# Fitting a minibinder to an LprI-like domain

How can a small protein cover exposed hydrophobic side chains while accommodating the charges beside them? That is the problem posed by this largely helical site on the lysozyme inhibitor LprI-like N-terminal domain-containing protein from Hoeflea. A 71-residue minibinder meets it with its second and third helices. All structures and binding effects here, however plausible, are computed rather than measured.

Target sequence: MFRTYFLSLSIAGLLWGSPALADELPDCIDPQFQVEMTYCAGVDYEKADNELNALWPEVAAAAKERDEYVAEQAKSMGVPTTYEALLTAQRAWLKFRDAECEYQSYSFFGGTGQSMAGSLCLAQITRERIYQLRQAIDER

Starting binder and first lead: MTEEQKKAYRFAKKEIPKMPFEEQMRSLFKAFYKLIDAEDRGEDPEFVRMMFQLLYMLYQKAMKEYQKSLQ

Co-folded model of the target and the binder:
Amino acid sequence: MFRTYFLSLSIAGLLWGSPALADELPDCIDPQFQVEMTYCAGVDYEKADNELNALWPEVAAAAKERDEYVAEQAKSMGVPTTYEALLTAQRAWLKFRDAECEYQSYSFFGGTGQSMAGSLCLAQITRERIYQLRQAIDER
Amino acid sequence: MTEEQKKAYRFAKKEIPKMPFEEQMRSLFKAFYKLIDAEDRGEDPEFVRMMFQLLYMLYQKAMKEYQKSLQ
Repeated sequence: MFRTYFLSLSIAGLLWGSPALADELPDCIDPQFQVEMTYCAGVDYEKADNELNALWPEVAAAAKERDEYVAEQAKSMGVPTTYEALLTAQRAWLKFRDAECEYQSYSFFGGTGQSMAGSLCLAQITRERIYQLRQAIDER
Repeated sequence: MTEEQKKAYRFAKKEIPKMPFEEQMRSLFKAFYKLIDAEDRGEDPEFVRMMFQLLYMLYQKAMKEYQKSLQ
């Protein structure tokens, strides 16, 4: 296993044992072959999905904060609270993301580019959702 | 966006589609991963978003044109 430059290797106070990135991963900064690009498209999606998951507590907290003054009236009217509406939207969006990207990958059905197309679609749609959710937080 | 960012955006949009397919793909992935590094550092989120949108669009266009050429 290669020791990679855990980061902060250049930061140098590297008093620690190896920061280890498994060397089985292609170098996604400059992939040379389609196989590497396919793997790196998957990494792109994973990073976007991880960012969405990391953002979610902040999004949820904003919805619950708004519900401090919305929730009682919403319940009396028989309509969702802010948080319930957010959850419904996110669940529908997750289903849409997976279905849409499967559909888009069929443009390359059975070809070597199908998996890459699916992963890049997932990454694209996920980053757009992150932006939408951040904008909603910032606008309140 | 800064003038440097506008220049980078216009360059990618204009020049990447002129390349042969394999060169387009390598250039796009190189750009993706430079942009991922900027994203990780929290640099200018609006520029990062706009560039991702552009790069995904250029990828889709390149792939569709390549797929047509195989028919």

## 1. Ile36Leu

Does Ile36Leu cost any binding to the target?

Result: Yes, predicted binding falls. Ile36, on binder helix 2, rests against target Asp44 and Lys47, while the variant cannot be placed reliably. Leucine is equally large but branches farther from the backbone, so shape may matter in these surroundings. The starting design remains the current lead.

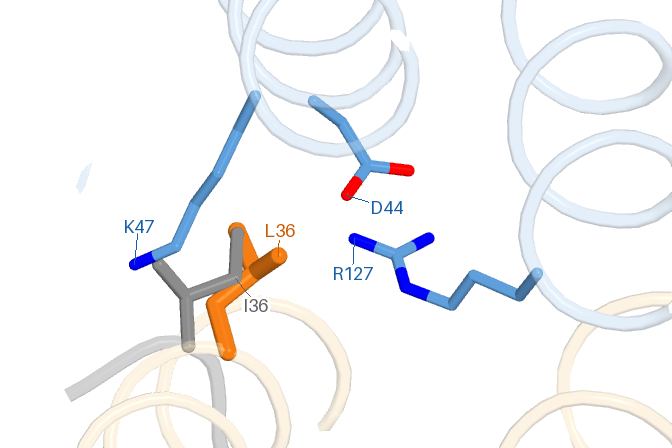
Ile36Leu near target Asp44, Lys47 and Arg127, with the old side chain gray, the new one orange and target residues blue. Each close-up shows one of several predicted models, with close polar atoms joined by dashes; a bond that most other predictions lack is treated as absent in the text.

## 2. Tyr33Thr

Is Tyr33Thr a gain, a loss or a wash?

Result: A predicted loss. Tyr33, on binder helix 2, packs against target Cys28 and Cys40 and hydrogen-bonds to the backbone of target Cys40 and Asp44. The variant's pose is uncertain, but threonine is probably too short to reach these partners. Tyrosine stays.

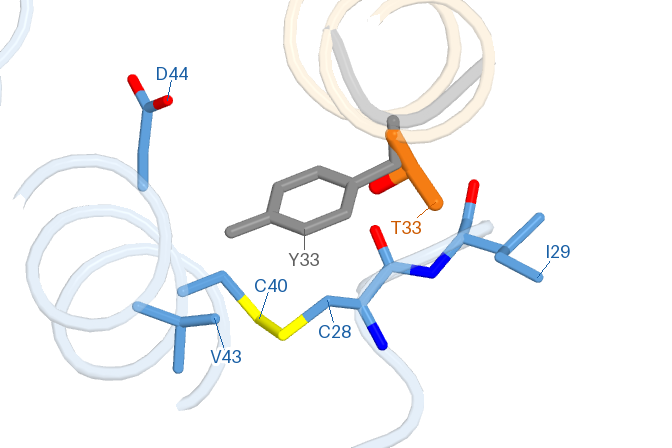
Tyr33Thr, overlaid on the earlier pose, near target Cys28, Ile29, Cys40 and Asp44.

## 3. Tyr59Leu

How does Tyr59Leu change binding?

Result: It boosts predicted binding. On binder helix 3, leucine keeps tyrosine's contact with target Leu120 but gives up the packing and backbone hydrogen bond at target Ala117. Binder Met63 gains target Gly113 and Ala117, while binder Met25 and Phe29 lose target Met116 and Ala41, respectively. The smaller side chain may let helix 3 settle closer. This variant becomes the current lead.

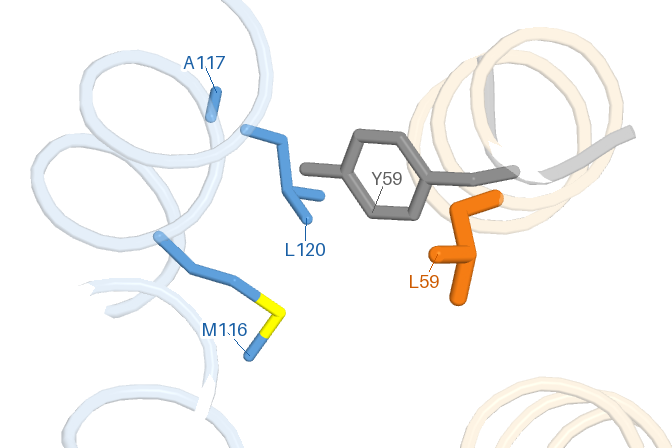
Tyr59Leu beside target Met116, Ala117 and Leu120.

## 4. Lys30Asn and Asp40Gln

Do Lys30Asn and Asp40Gln together cost any binding?

Result: Yes, predicted binding drops sharply. On binder helix 2, Lys30 lies against target Asp30, and Asp40 forms a salt bridge with target Lys47. No dependable pose emerges for the variant. Removing complementary charges could explain the loss, though neither mutation is tested alone. Both are discarded.

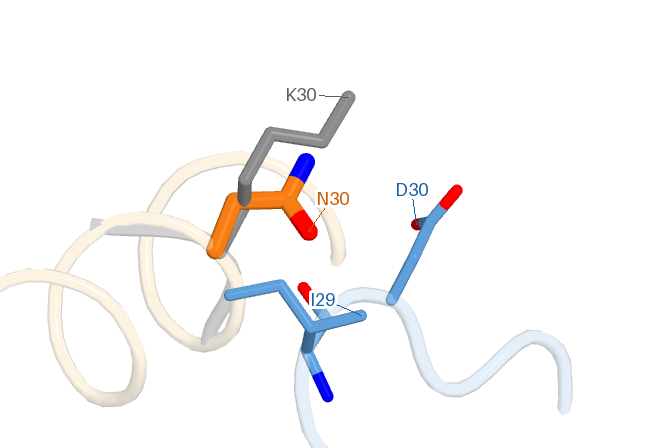
Lys30Asn, overlaid on the earlier pose, near target Ile29 and Asp30.

## 5. Tyr56Gln

Does Tyr56Gln bring a gain, a loss or no change?

Result: A large predicted loss. Tyr56, on binder helix 3, packs against target Leu120, Ala123 and Gln124 and hydrogen-bonds to target Asp44 and Arg127. The variant's placement is unresolved. Glutamine can also hydrogen-bond, but presumably cannot replace the ring's reach and broad surface. The current lead stands.

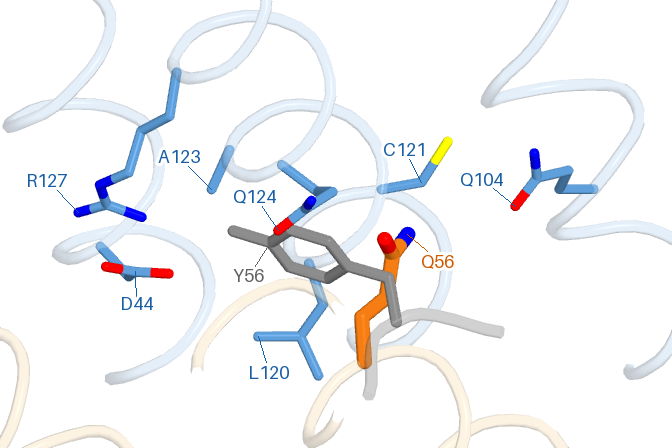
Tyr56Gln among target Asp44, Leu120, Ala123, Gln124 and Arg127.

## 6. Met63Ile

What does Met63Ile do to binding?

Result: It severely erodes predicted binding. Met63, on binder helix 3, lies across target Phe108, Gly113, Met116 and Ala117. The variant has no trustworthy pose. Isoleucine is hydrophobic too, but its shorter, branched shape probably follows this surface less well than a flexible chain. Methionine is kept.

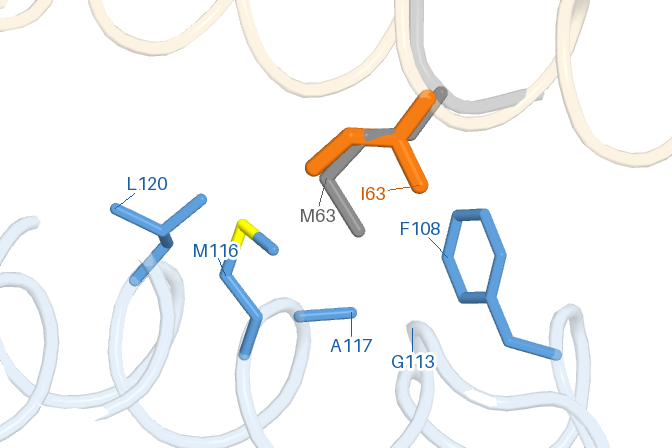
Met63Ile near target Phe108, Gly113, Met116 and Ala117.

## 7. Glu65Lys

Does Glu65Lys carry a cost in binding?

Result: No, predicted binding roughly holds. Neither side chain makes lasting contact with the target from this spot on binder helix 3, which likely explains why reversing the charge matters little. The current lead keeps glutamate.

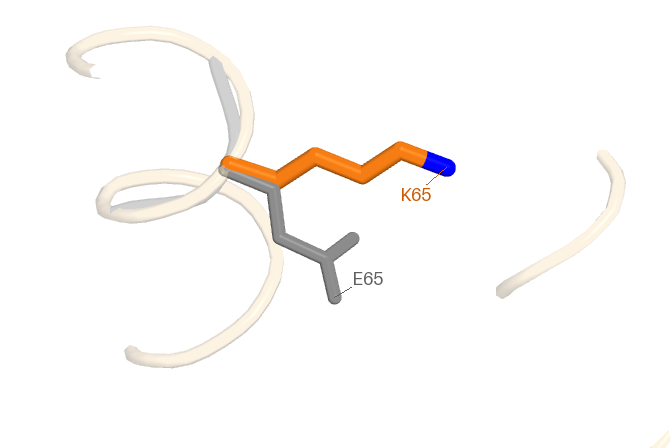
Glu65Lys, with no target residue close enough to draw.

## 8. Arg26Leu

Gain, loss or wash for Arg26Leu?

Result: A large predicted loss. Arg26, on binder helix 2, forms a salt bridge with target Asp30 and a hydrogen bond with target Gln32. Where the variant sits is unclear, but leucine can make neither interaction and likely suits this polar loop poorly. Arginine remains.

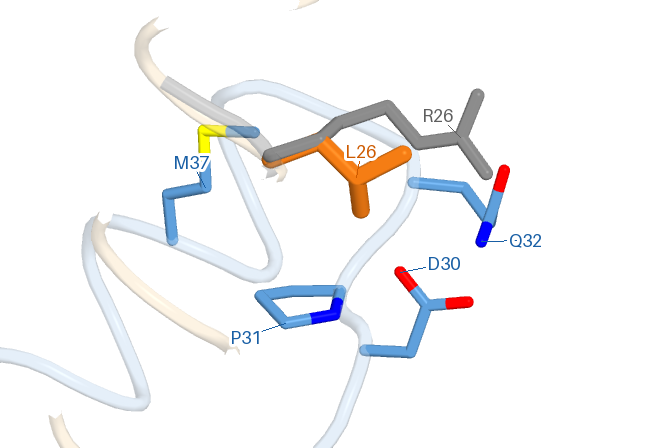
Arg26Leu, overlaid on the earlier pose, near target Asp30, Pro31, Gln32 and Met37.

## 9. Phe29Met

How does Phe29Met affect binding?

Result: It weakens predicted binding. Phe29, on binder helix 2, nestles among target Pro31, Met37, Cys40 and Met116. Methionine retains only Pro31, and binder Arg26 loses its salt bridge to target Asp30. A broad ring seems to fill this hydrophobic space better than a slender chain. The mutation is dropped.

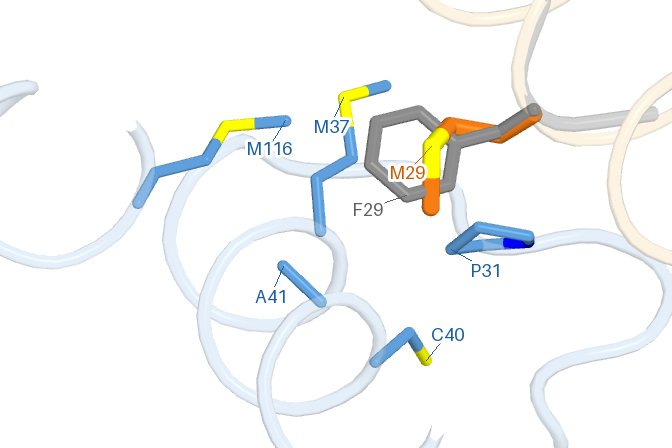
Phe29Met among target Pro31, Met37, Cys40 and Met116.

## 10. Ile36Met and Tyr56Leu

Is binding sacrificed by combining Ile36Met and Tyr56Leu?

Result: Yes, the predicted cost is large. Binder Ile36 touches target Lys47, while binder Tyr56 packs around target Leu120 and hydrogen-bonds to target Asp44 and Arg127. The variant cannot be positioned with confidence. Losing the ring is a plausible cause, given Tyr56Gln, but Ile36Met may contribute. Neither is kept.

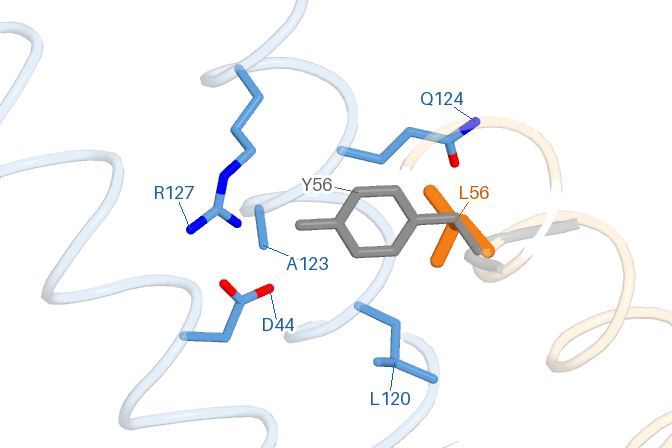
Tyr56Leu, overlaid on the earlier pose, near target Asp44, Leu120, Gln124 and Arg127.

## 11. Met25Ile and Arg49Phe

Are Met25Ile and Arg49Phe together a gain, a loss or a wash?

Result: A predicted loss. On binder helix 2, Ile25 preserves the contact with target Met37. On helix 3, Phe49 still touches target Tyr131, but only packs against target Glu128, where arginine forms a salt bridge. Binder Arg26, Lys30 and Gln53 gain packing, perhaps too little to repay that lost pairing, although the mutations' effects cannot be separated. The current lead is unchanged.

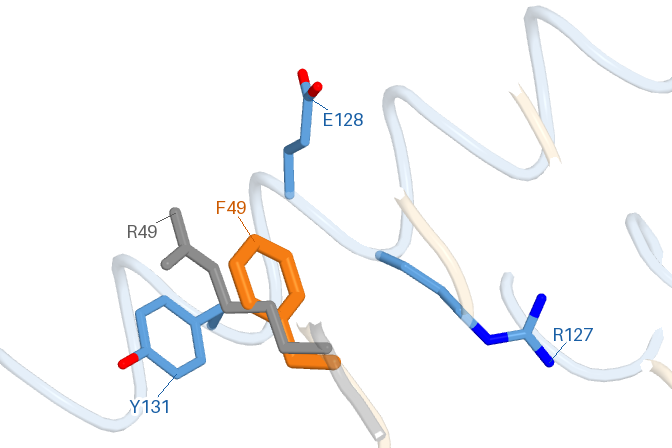
Arg49Phe beside target Arg127, Glu128 and Tyr131.

## 12. Phe29Ser

What happens to binding with Phe29Ser?

Result: Predicted binding erodes badly. The binder loses the ring that contacts target Pro31, Met37, Cys40 and Met116, and its pose becomes doubtful. Small, polar serine fares worse than methionine, suggesting a need for hydrophobic bulk. Phenylalanine stays.

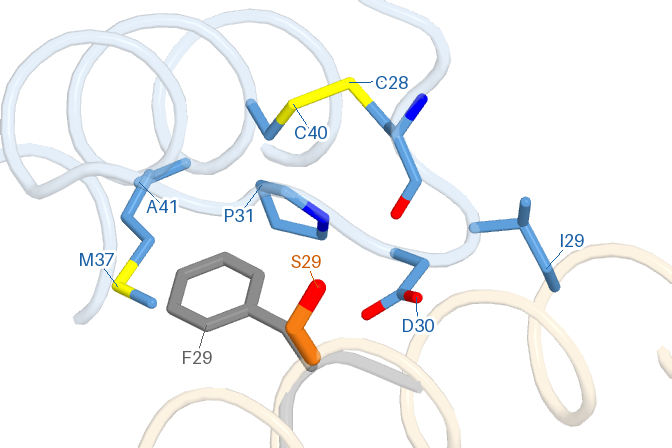
Phe29Ser, overlaid on the earlier pose, near target Pro31, Met37 and Cys40.

## 13. Phe32Arg and Ile36Leu

Does pairing Phe32Arg with Ile36Leu cost any binding?

Result: No, predicted binding improves greatly. On binder helix 2, Arg32 replaces a ring's contact with target Asp44 by a salt bridge, despite the like charge of nearby target Arg127. Leu36 maintains the packing against target Lys47. Binder Glu39 gains a salt bridge to that lysine, and binder Tyr56 gains target Cys121 while losing its hydrogen bond to target Asp44. Binder Tyr33 lets go of target Cys40.

Pairing the aspartate is an attractive explanation, since Ile36Leu alone scores no gain in variant 1. However, that design still has Tyr59, and Phe32Arg is never tested alone, so the credit belongs to the pair. Both mutations enter the current lead.

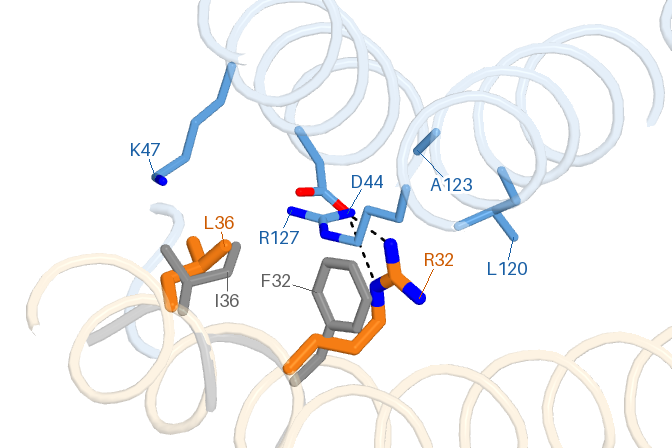
Phe32Arg and Ile36Leu near target Asp44, Lys47 and Arg127.

## 14. Arg26Ile and Asp40Ser

Do Arg26Ile and Asp40Ser add up to a gain, a loss or a wash?

Result: A predicted loss. Binder Arg26 now packs against target Gln32 and Met37, and isoleucine retains only Gln32. Binder Ser40 forfeits the salt bridge to target Lys47, and binder Leu36 shifts from that lysine to target Asp44. Either the shorter reach or the missing charge could be responsible. Neither mutation carries forward.

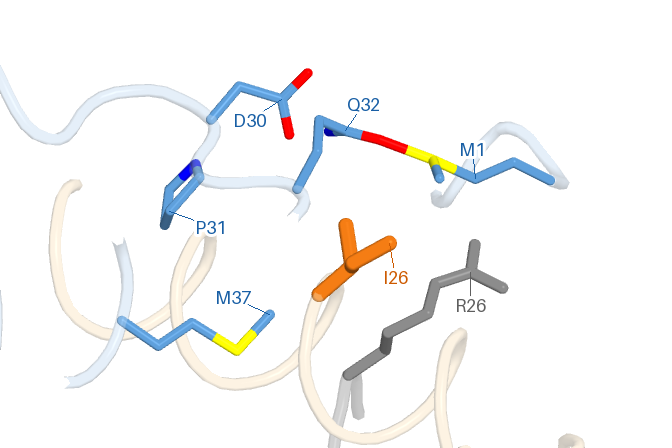
Arg26Ile near target Asp30, Pro31, Gln32 and Met37.

## 15. Lys30Arg and Tyr33Leu

How do Lys30Arg and Tyr33Leu together change binding?

Result: They sharply reduce predicted binding. Binder Arg30 forms a salt bridge with target Asp30, where lysine only packs. However, binder Leu33 keeps target Ile29 without reaching target Cys28, and binder Phe29 loses target Cys40. As with Tyr33Thr, removing the ring may be costly, though this pair cannot establish that. The current lead stands.

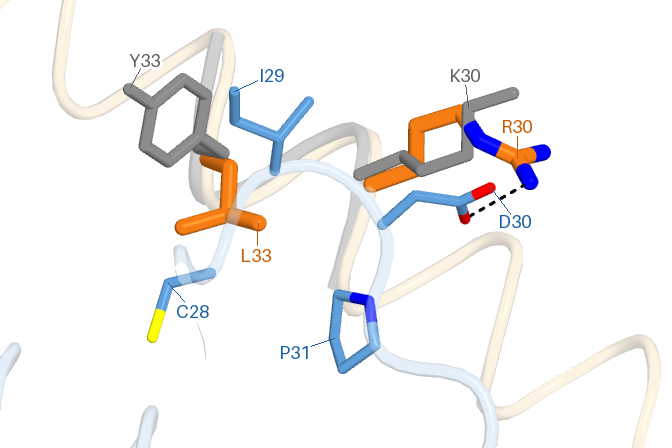
Lys30Arg and Tyr33Leu beside target Cys28, Ile29, Asp30 and Pro31.

## 16. Glu46Gly

Is there a binding penalty for Glu46Gly?

Result: No, predicted binding stays about level. Glu46, on binder helix 3, packs against and hydrogen-bonds to target Tyr131, while glycine makes no steady contact. The interaction apparently adds little, perhaps because water competes for it. The current lead retains glutamate.

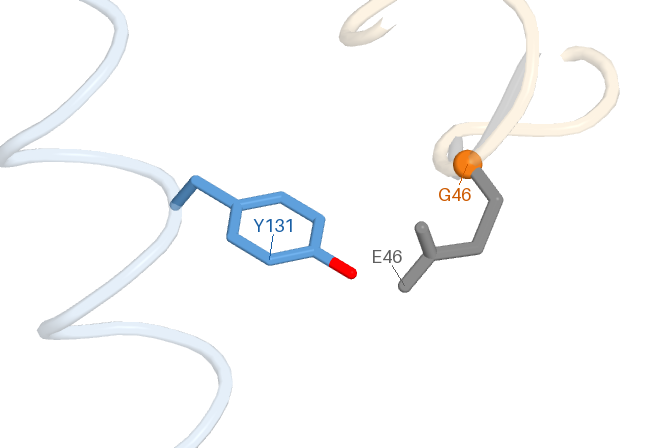
Glu46Gly beside target Tyr131.

## 17. Glu46Leu and Met63Ile

Gain, loss or wash for Glu46Leu with Met63Ile?

Result: A large predicted loss. Binder Leu46 loses touch with target Tyr131. Binder Ile63 keeps target Phe108 but leaves Gly113, Met116 and Ala117. Binder Lys64 also loses target Phe108, while binder Phe29 gains target Leu120. Met63Ile is the likelier cause, since it is harmful alone in variant 6 and position 46 tolerates glycine. Both mutations are discarded.

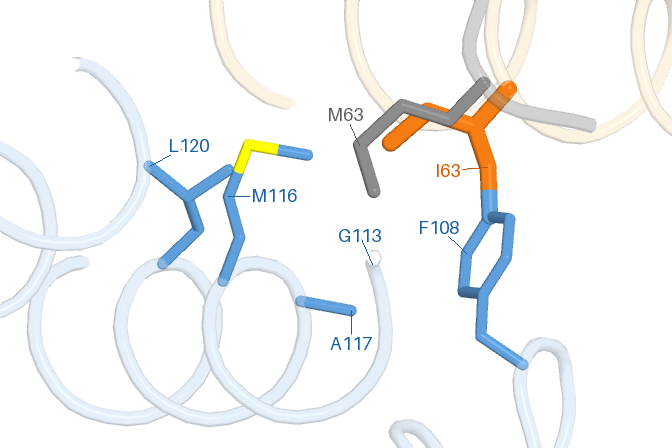
Met63Ile near target Phe108, Gly113, Met116, Ala117 and Leu120.

## What this target wants

The best design is variant 13, carrying Phe32Arg, Ile36Leu and Tyr59Leu. Its modelled interface is confident, and its predicted binding is far better than the starting design's.

Its sequence: MTEEQKKAYRFAKKEIPKMPFEEQMRSLFKARYKLLDAEDRGEDPEFVRMMFQLLYMLLQKAMKEYQKSLQ

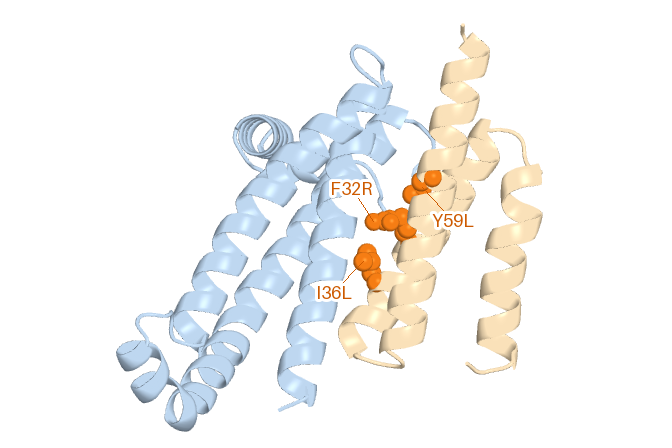
The whole final complex, with the target pale blue, the binder pale orange and side chains that differ from the start as orange spheres.

The predictions favor aromatic rings at three binder positions: Phe29 among target Pro31, Met37, Cys40 and Met116; Tyr33 against target Cys28 and Ile29; and Tyr56 against target Leu120, Cys121 and Gln124. They prefer compact leucine to tyrosine at binder position 59, and flexible methionine at 63, spanning target Phe108 to Ala117.

Around this packing, they favor complementary charges: binder Arg32 facing target Asp44, with Leu36 alongside, and long, polar Arg26 by the target's Asp30 and Gln32 loop. Binder Lys30, Asp40 and Arg49, opposite target Asp30, Lys47 and Glu128, also look worth keeping, though that evidence comes from paired mutations. Binder positions 46 and 65 appear more forgiving.

The predictions argue against replacing the rings at 29, 33 and 56 with smaller side chains, putting isoleucine at 63, or trading the charges that face the target for neutral groups.